The target was a HicB family antitoxin of a type II toxin-antitoxin system from Hyphomicrobiales, possibly one domain of the full protein.

Target sequence: MIAMPHVYALVHEERGSFGISFPDFPGCISGGHTLDEAIRRGAKALNFHVAGMVEGGERLPTLRSLDELRADAEFVESLDGGDLALVKFGIPDRCRG

Starting binder, 66 residues: SLDEVFEEFKEVAKEVKSPEFKRLAKRFIQYVEKFKKRKPSEETIEEMIEELEDIIEILKDLKKSQ

Backbone model:
């Protein structure tokens, strides 16, 4: 059975622009002019980010649970100004580099 | 080229006043710098350029509404 992990994302909206970022993948960001667009572009950006890490010989980070993220002060601070989202990430049940 | 688009991104990002979008831009800059050091394929570079252009569009629209 293929595991379909969800990755936590932070969404921030300001004057009709939406930004999306991924705490477990620092620097993986995207955005859009609607929430749906930001999430779709965010998922694309995440897949691109991971593909680049694999191409470069990097190991993928451990996907943190919400409890683990809530222990991260930077996550808590970012969440205060934004919204939490779950984004499906199409990874095989084992990671291959 | 990637270098030209990246320089444009950094210039636009300096003018964004939104704290959250500015924070996102700083993290993205660090990522792009690491990305360049890994000597990615041309196809991967082209996709990074597209990602940069998308984010530049968002930041420019945000700047206009400030």
């Amino acid at each position: 059975m293929i595991a379909m992990p969800h990755v936590y994302a932070l969404v921030h909206e300001e004057r009709g622009s939406f930004g999306i970022s991924f705490p477990d993948f620092p620097g993986c960001i995207s955005g859009g002019h609607t929430l749906d667009e930001a999430i779709r572009r965010g998922a694309k950006a995440l897949n691109f980010h991971v593909a680049g890490m694999v191409e470069g010989g990097e190991r993928l980070p451990t996907l943190r649970s919400l409890d683990e993220l809530r222990a991260d002060a930077e996550f808590v601070e970012s969440l205060d100004g934004g919204d939490l989202a779950l984004v499906k990430f199409g990874i095989p049940d084992r990671c291959r580099g | 080229s990637l270098d030209e688009v990246f320089e444009e991104f950094k210039e636009v990002a300096k003018e964004v006043k939104s704290p959250e979008f500015k924070r996102l831009a700083k993290r993205f800059i660090q990522y792009v710098e690491k990305f360049k050091k890994r000597k990615p394929s041309e196809e991967t570079i082209e996709e990074m350029i597209e990602e940069l252009e998308d984010i530049i569009e968002i930041l420019k629209d945000l700047k206009k509404s400030q």

The site comprised target strands around E14–S21 and I29–G32, adjoining loops, and a helix bearing R41, F48 and H49. The binder faced it with helices 2 and 3. All structures and outcomes were computed, so every statement about binding is a prediction, not a measurement. Each round modified the best design so far, the parent sequence.

Round 1 introduced E47Y in helix 3, where the glutamate lay against target F48. The variant scored level with the parent and was not kept. Tyrosine retained F48 and hydrogen-bonded to the backbone of target K44 and A45, but binder I55 lost target I29, perhaps offsetting the gains.

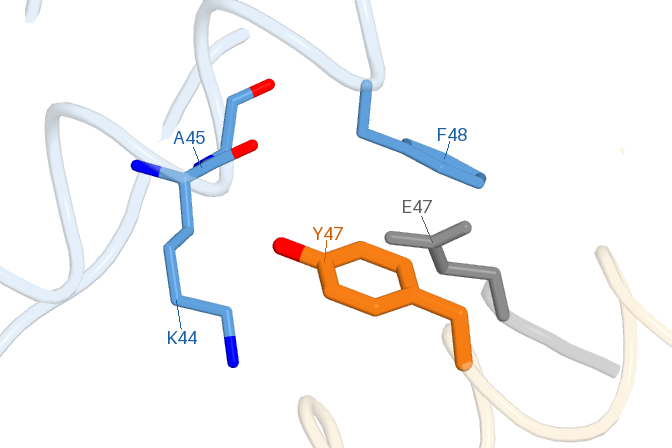
E47Y near target K44, A45 and F48, with the old side chain gray, the new one orange and target residues blue. Each close-up shows one of several predicted models, with close polar atoms joined by dashes; the text follows the consensus of the predictions, so the two can differ.

Round 2 combined R27K, Y31R, E47M and I58V. In helix 2, R27 formed a salt bridge with target E74, and Y31 touched target G27 and H49; in helix 3, E47 met target F48 and I58 covered target G31–H33. Predicted stability was essentially unchanged, and the parent stayed. K27 traded the bridge for target P26, R31 hydrogen-bonded to target H49, M47 kept its partner, and the shorter V58 lost target H33.

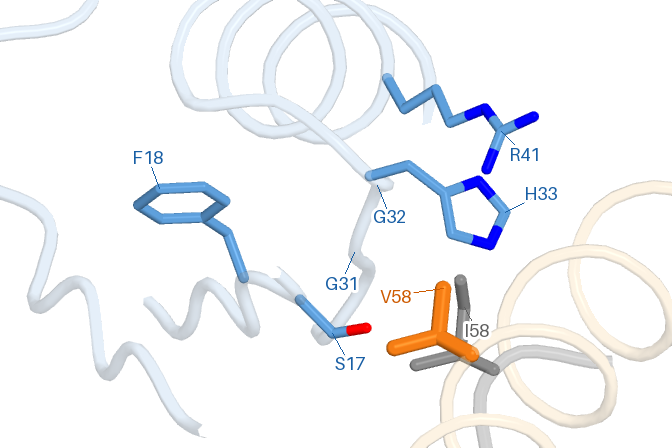
I58V with target S17, F18, G31–H33 and R41.

Round 3 made R38Y, S41D, I55L and L62I, at positions that contacted target E58, E55, I29 and E14, respectively. This set scored far below the parent and yielded no reliable bound model. Removing the R38 salt bridge and placing aspartate near target E55 may have been electrostatically costly, though neither was tested alone.

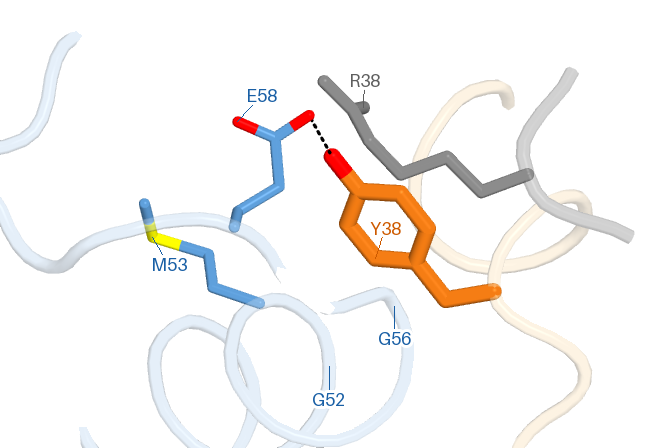
R38Y beside target G52, M53, G56 and E58.

Round 4 altered helix 2 with F21N, F28L, Y31K and R38P. F21 lay across target E14 and S17–G19, F28 on target I29, Y31 on target G27 and H49, and R38 by target E58. The substitutions were predicted to destabilize the complex greatly, and the binder could not be placed with confidence. Losing three aromatic rings and introducing a helical proline were both plausible causes.

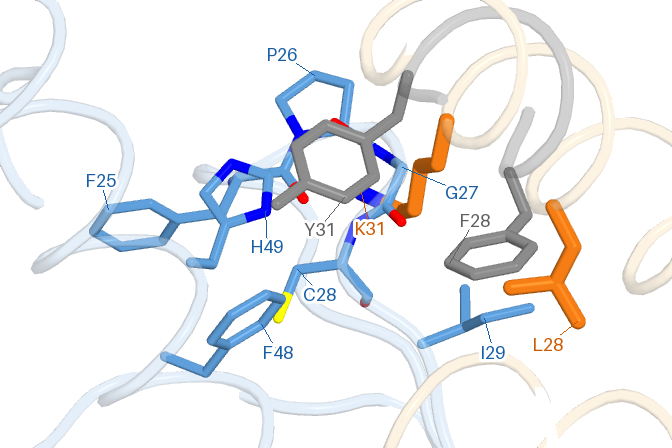
Y31K and F28L, laid onto the earlier design's pose, with target F25–I29, F48 and H49.

Round 5 joined F21M and R23L to I55L and L62I. R23 hydrogen-bonded to target S78, while the other three rested on the target strands. The result fell below the parent, with an uncertain pose. All four replacements were hydrophobic, so altered shape or the missing hydrogen bond may have mattered.

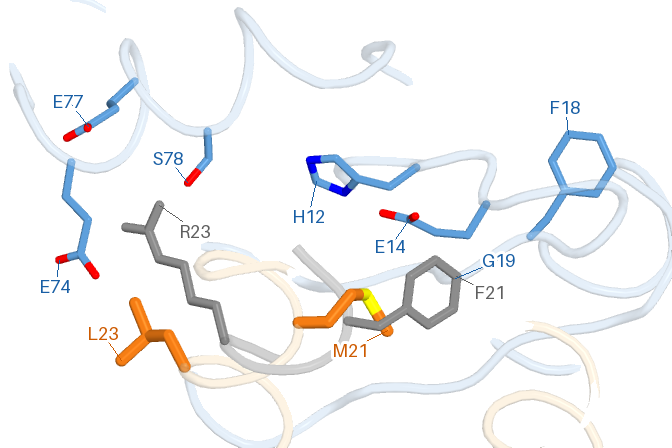
F21M and R23L with target H12, E14, F18, G19, E74, E77 and S78.

Round 6 tested Y31P alone, replacing the ring that touched target G27 and H49. It scored far below the parent, and no dependable pose emerged. Proline lacks a backbone amide hydrogen and probably disrupted helix 2.

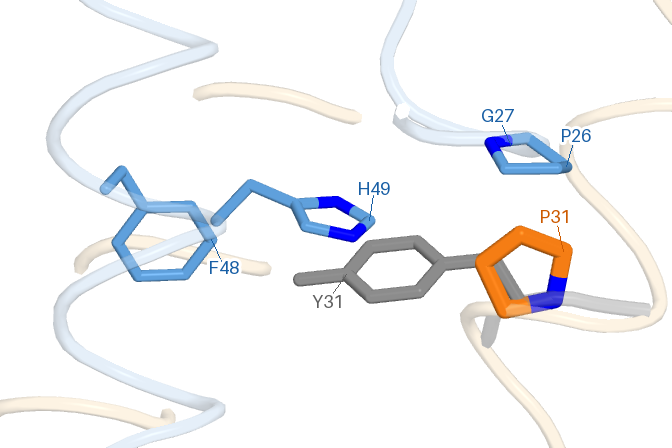
Y31P, laid onto the earlier design's pose, near target P26, G27, F48 and H49.

Round 7 comprised F28Y, Y31K, E47D and E51Q. F28 contacted target I29, Y31 target G27 and H49, and both glutamates target F48, with E51 also reaching target A45. A large destabilization was predicted, leaving the binding mode unresolved. A hydroxyl at position 28 might have suited its nonpolar neighbor poorly, but no substitution was isolated.

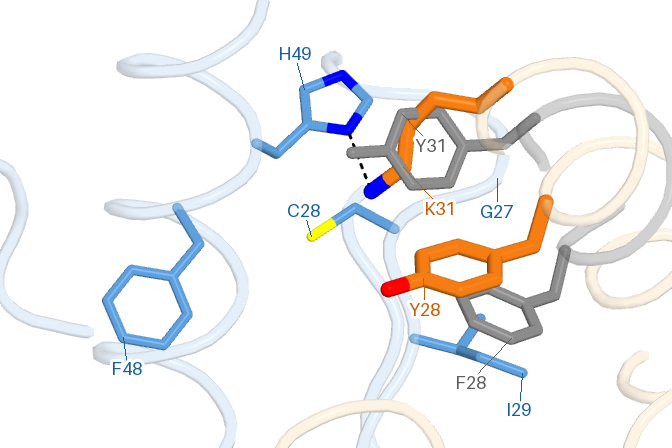
Y31K and F28Y with target G27–I29, F48 and H49.

Round 8 applied F21N, Y31W, R38Q and S65D. The original residues touched, respectively, the target strand around F18, target G27 and H49, target E58, and target R15. The variant scored far below the parent, without a trustworthy pose. Like round 4, it removed both the F21 ring and the R38 charge, making these possible shared causes.

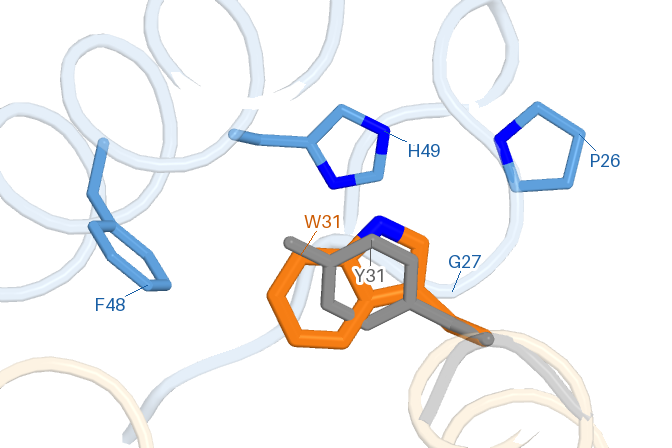
Y31W, laid onto the earlier design's pose, near target P26, G27, F48 and H49.

Round 9 examined R23L alone, at the hydrogen bond to target S78. The substitution was predicted to destabilize the complex. Leucine found no lasting partner, suggesting that a long polar side chain better suited this acidic edge, and that R23L contributed to the decline in round 5.

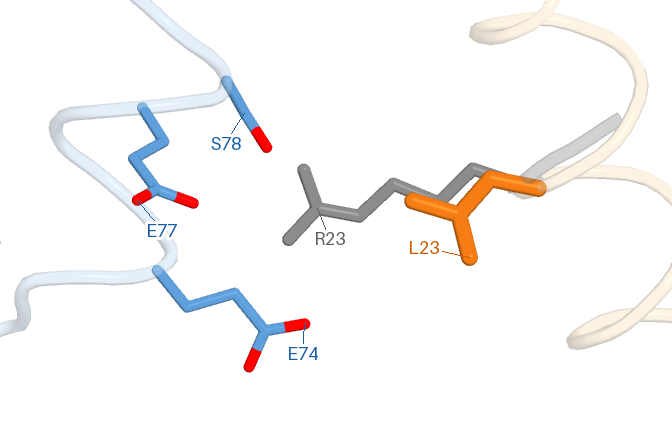
R23L near target E74, E77 and S78.

Round 10 brought R27K, Y31R and I58V together with E53R. The first three positions touched target E74, G27 and H49, and G31–H33, respectively; E53 had no persistent contact. The variant scored about even with the parent, which was retained. K27 preserved the salt bridge, R31 hydrogen-bonded to target H49 and the G27 backbone, V58 lost target H33, and R53 remained unengaged. Alongside round 2, this suggested that the bridge counted for little.

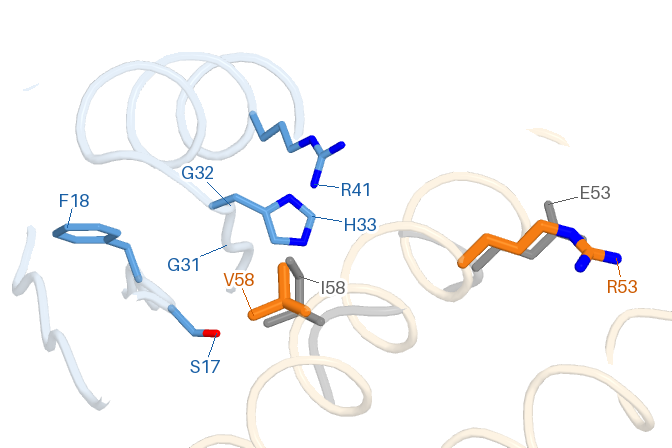
I58V and E53R with target S17, F18, G31–H33 and R41.

Round 11 made R27S, shortening the side chain that paired with target E74. It scored far above the parent and became the new parent sequence. Serine hydrogen-bonded to the backbone of target G27, and binder D54 gained a salt bridge with target K44. A short hydroxyl-bearing side chain probably fitted this loop more closely than flexible arginine or lysine.

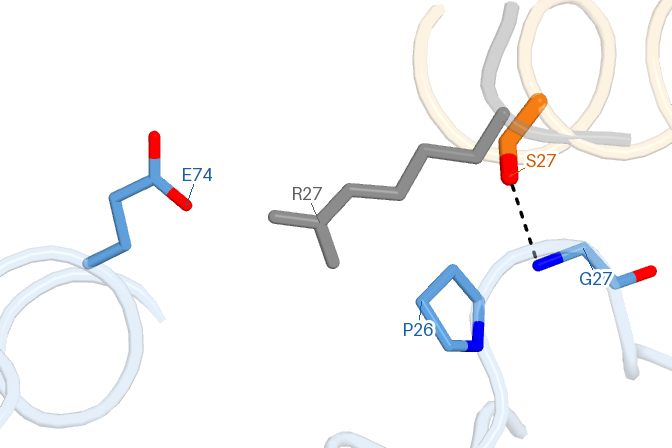
R27S with target P26, G27 and E74.

Round 12 introduced L24N in helix 2, where leucine rested on target G19 and I29. The complex was predicted to be much less stable. Asparagine bonded to the target G27 backbone and still touched target I29, but the pose shifted, and binder S18 and S27 lost their hydrogen bonds. Leucine had probably served as a hydrophobic anchor.

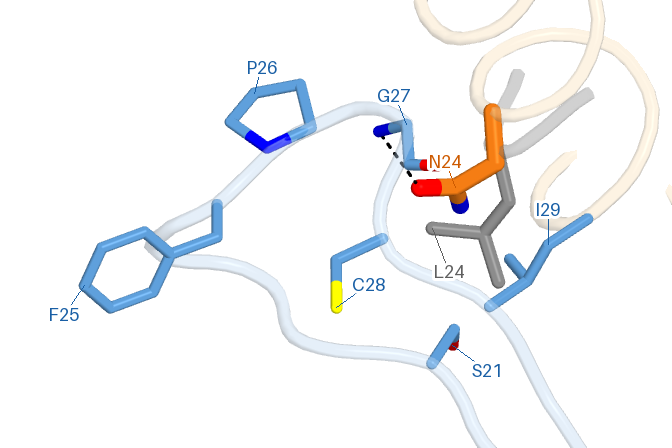
L24N, with the old binder laid onto the new pose, beside target S21 and F25–I29.

Round 13 combined Y31N, M48Q, D54Q and I55F. Y31 touched target G27 and H49, M48 target F48, and I55 target I29 and S30, while D54 formed salt bridges with target R41 and K44. Together they were predicted to stabilize the complex, and all four were carried forward. N31 hydrogen-bonded to the target G27 backbone, and F55 extended its packing to target G31. Q48 stayed on target F48, and Q54 on target R41 without the bridges. Closer backbone contact and broader strand coverage may explain the gain, although individual contributions were not separated.

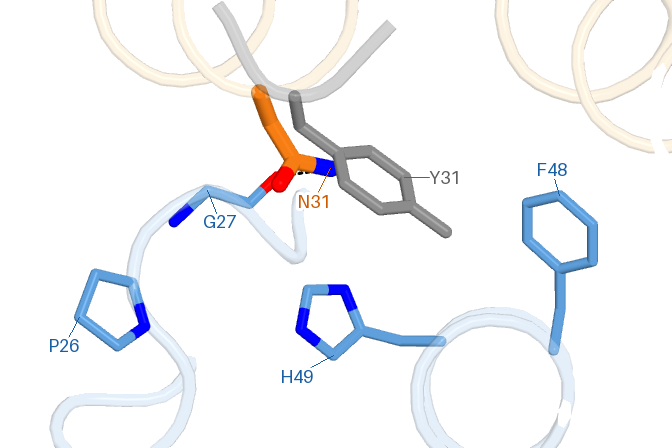
Y31N with target P26, G27, F48 and H49.

Round 14 tested L62V in helix 3, where leucine touched target E14 and S17. No appreciable change was predicted, and leucine was kept. Valine held only target E14, and a few other contacts lapsed, implying some tolerance at this end of the helix.

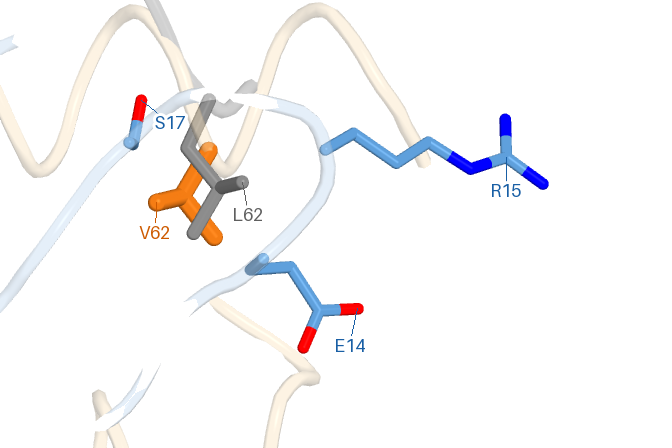
L62V with target E14, R15 and S17.

Round 15 made S41A, I58V, S65N and Q66Y. S41 by then had no stable partner, I58 covered target G31–H33, S65 hydrogen-bonded to target R15, and Q66 grazed that arginine. The variant scored far below the parent. V58 again lost target H33 and binder S27 lost target I29, yet N65 still bonded to target R15 and Y66 gained a hydrogen bond to target E14. These contacts did not explain so large a drop, especially as earlier sets had tolerated I58V.

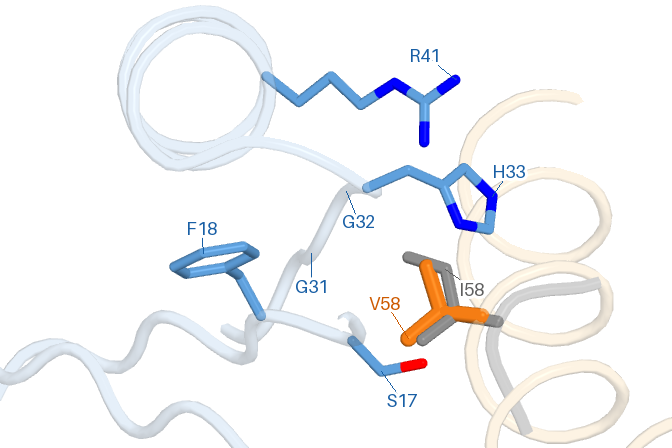
I58V with target S17, F18, G31–H33 and R41.

Round 16 tested F28L alone, at the helix 2 ring lying on target I29. The substitution scored below the parent. Leucine kept the contact but presumably filled the space less completely.

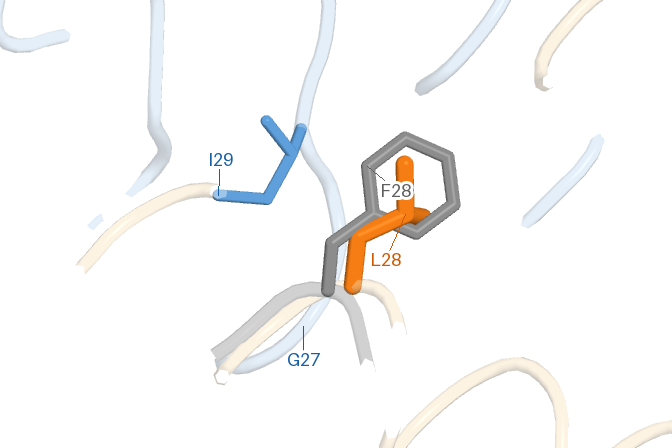
F28L with target G27 and I29.

The best design was that of round 13, carrying R27S, Y31N, M48Q, D54Q and I55F. It scored far above the starting binder, with a confidently predicted interface.

Final sequence: SLDEVFEEFKEVAKEVKSPEFKRLAKSFIQNVEKFKKRKPSEETIEEQIEELEQFIEILKDLKKSQ

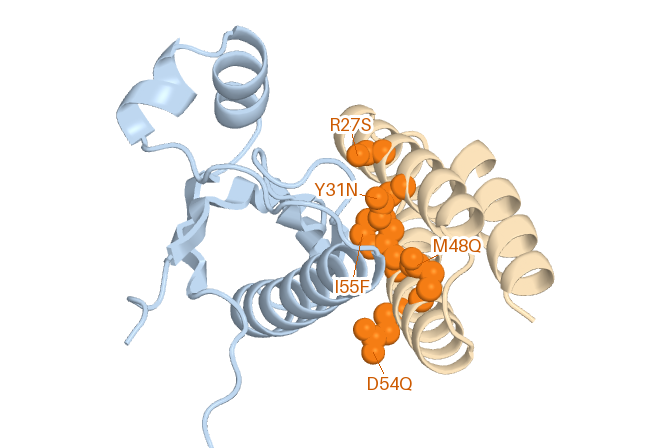
The final complex, with the target pale blue, the binder pale orange and side chains differing from the start as orange spheres.

Overall, the predictions favored hydrophobic packing over the target strands, with binder L24, F28 and F55 around target I29, flanked by F21 and I58. They favored short polar side chains facing the target G27 backbone, clearly S27 and more tentatively N31. Arginine was preferred to leucine at binder position 23, while support for the R38 salt bridge to target E58 came only from combined substitutions. Positions 47 and 62 tolerated some variation, and extra hydrogen bonds did not reliably help. The predictions argued against asparagine at position 24, leucine at 28, proline at 31 and, less directly, loss of the ring at 21.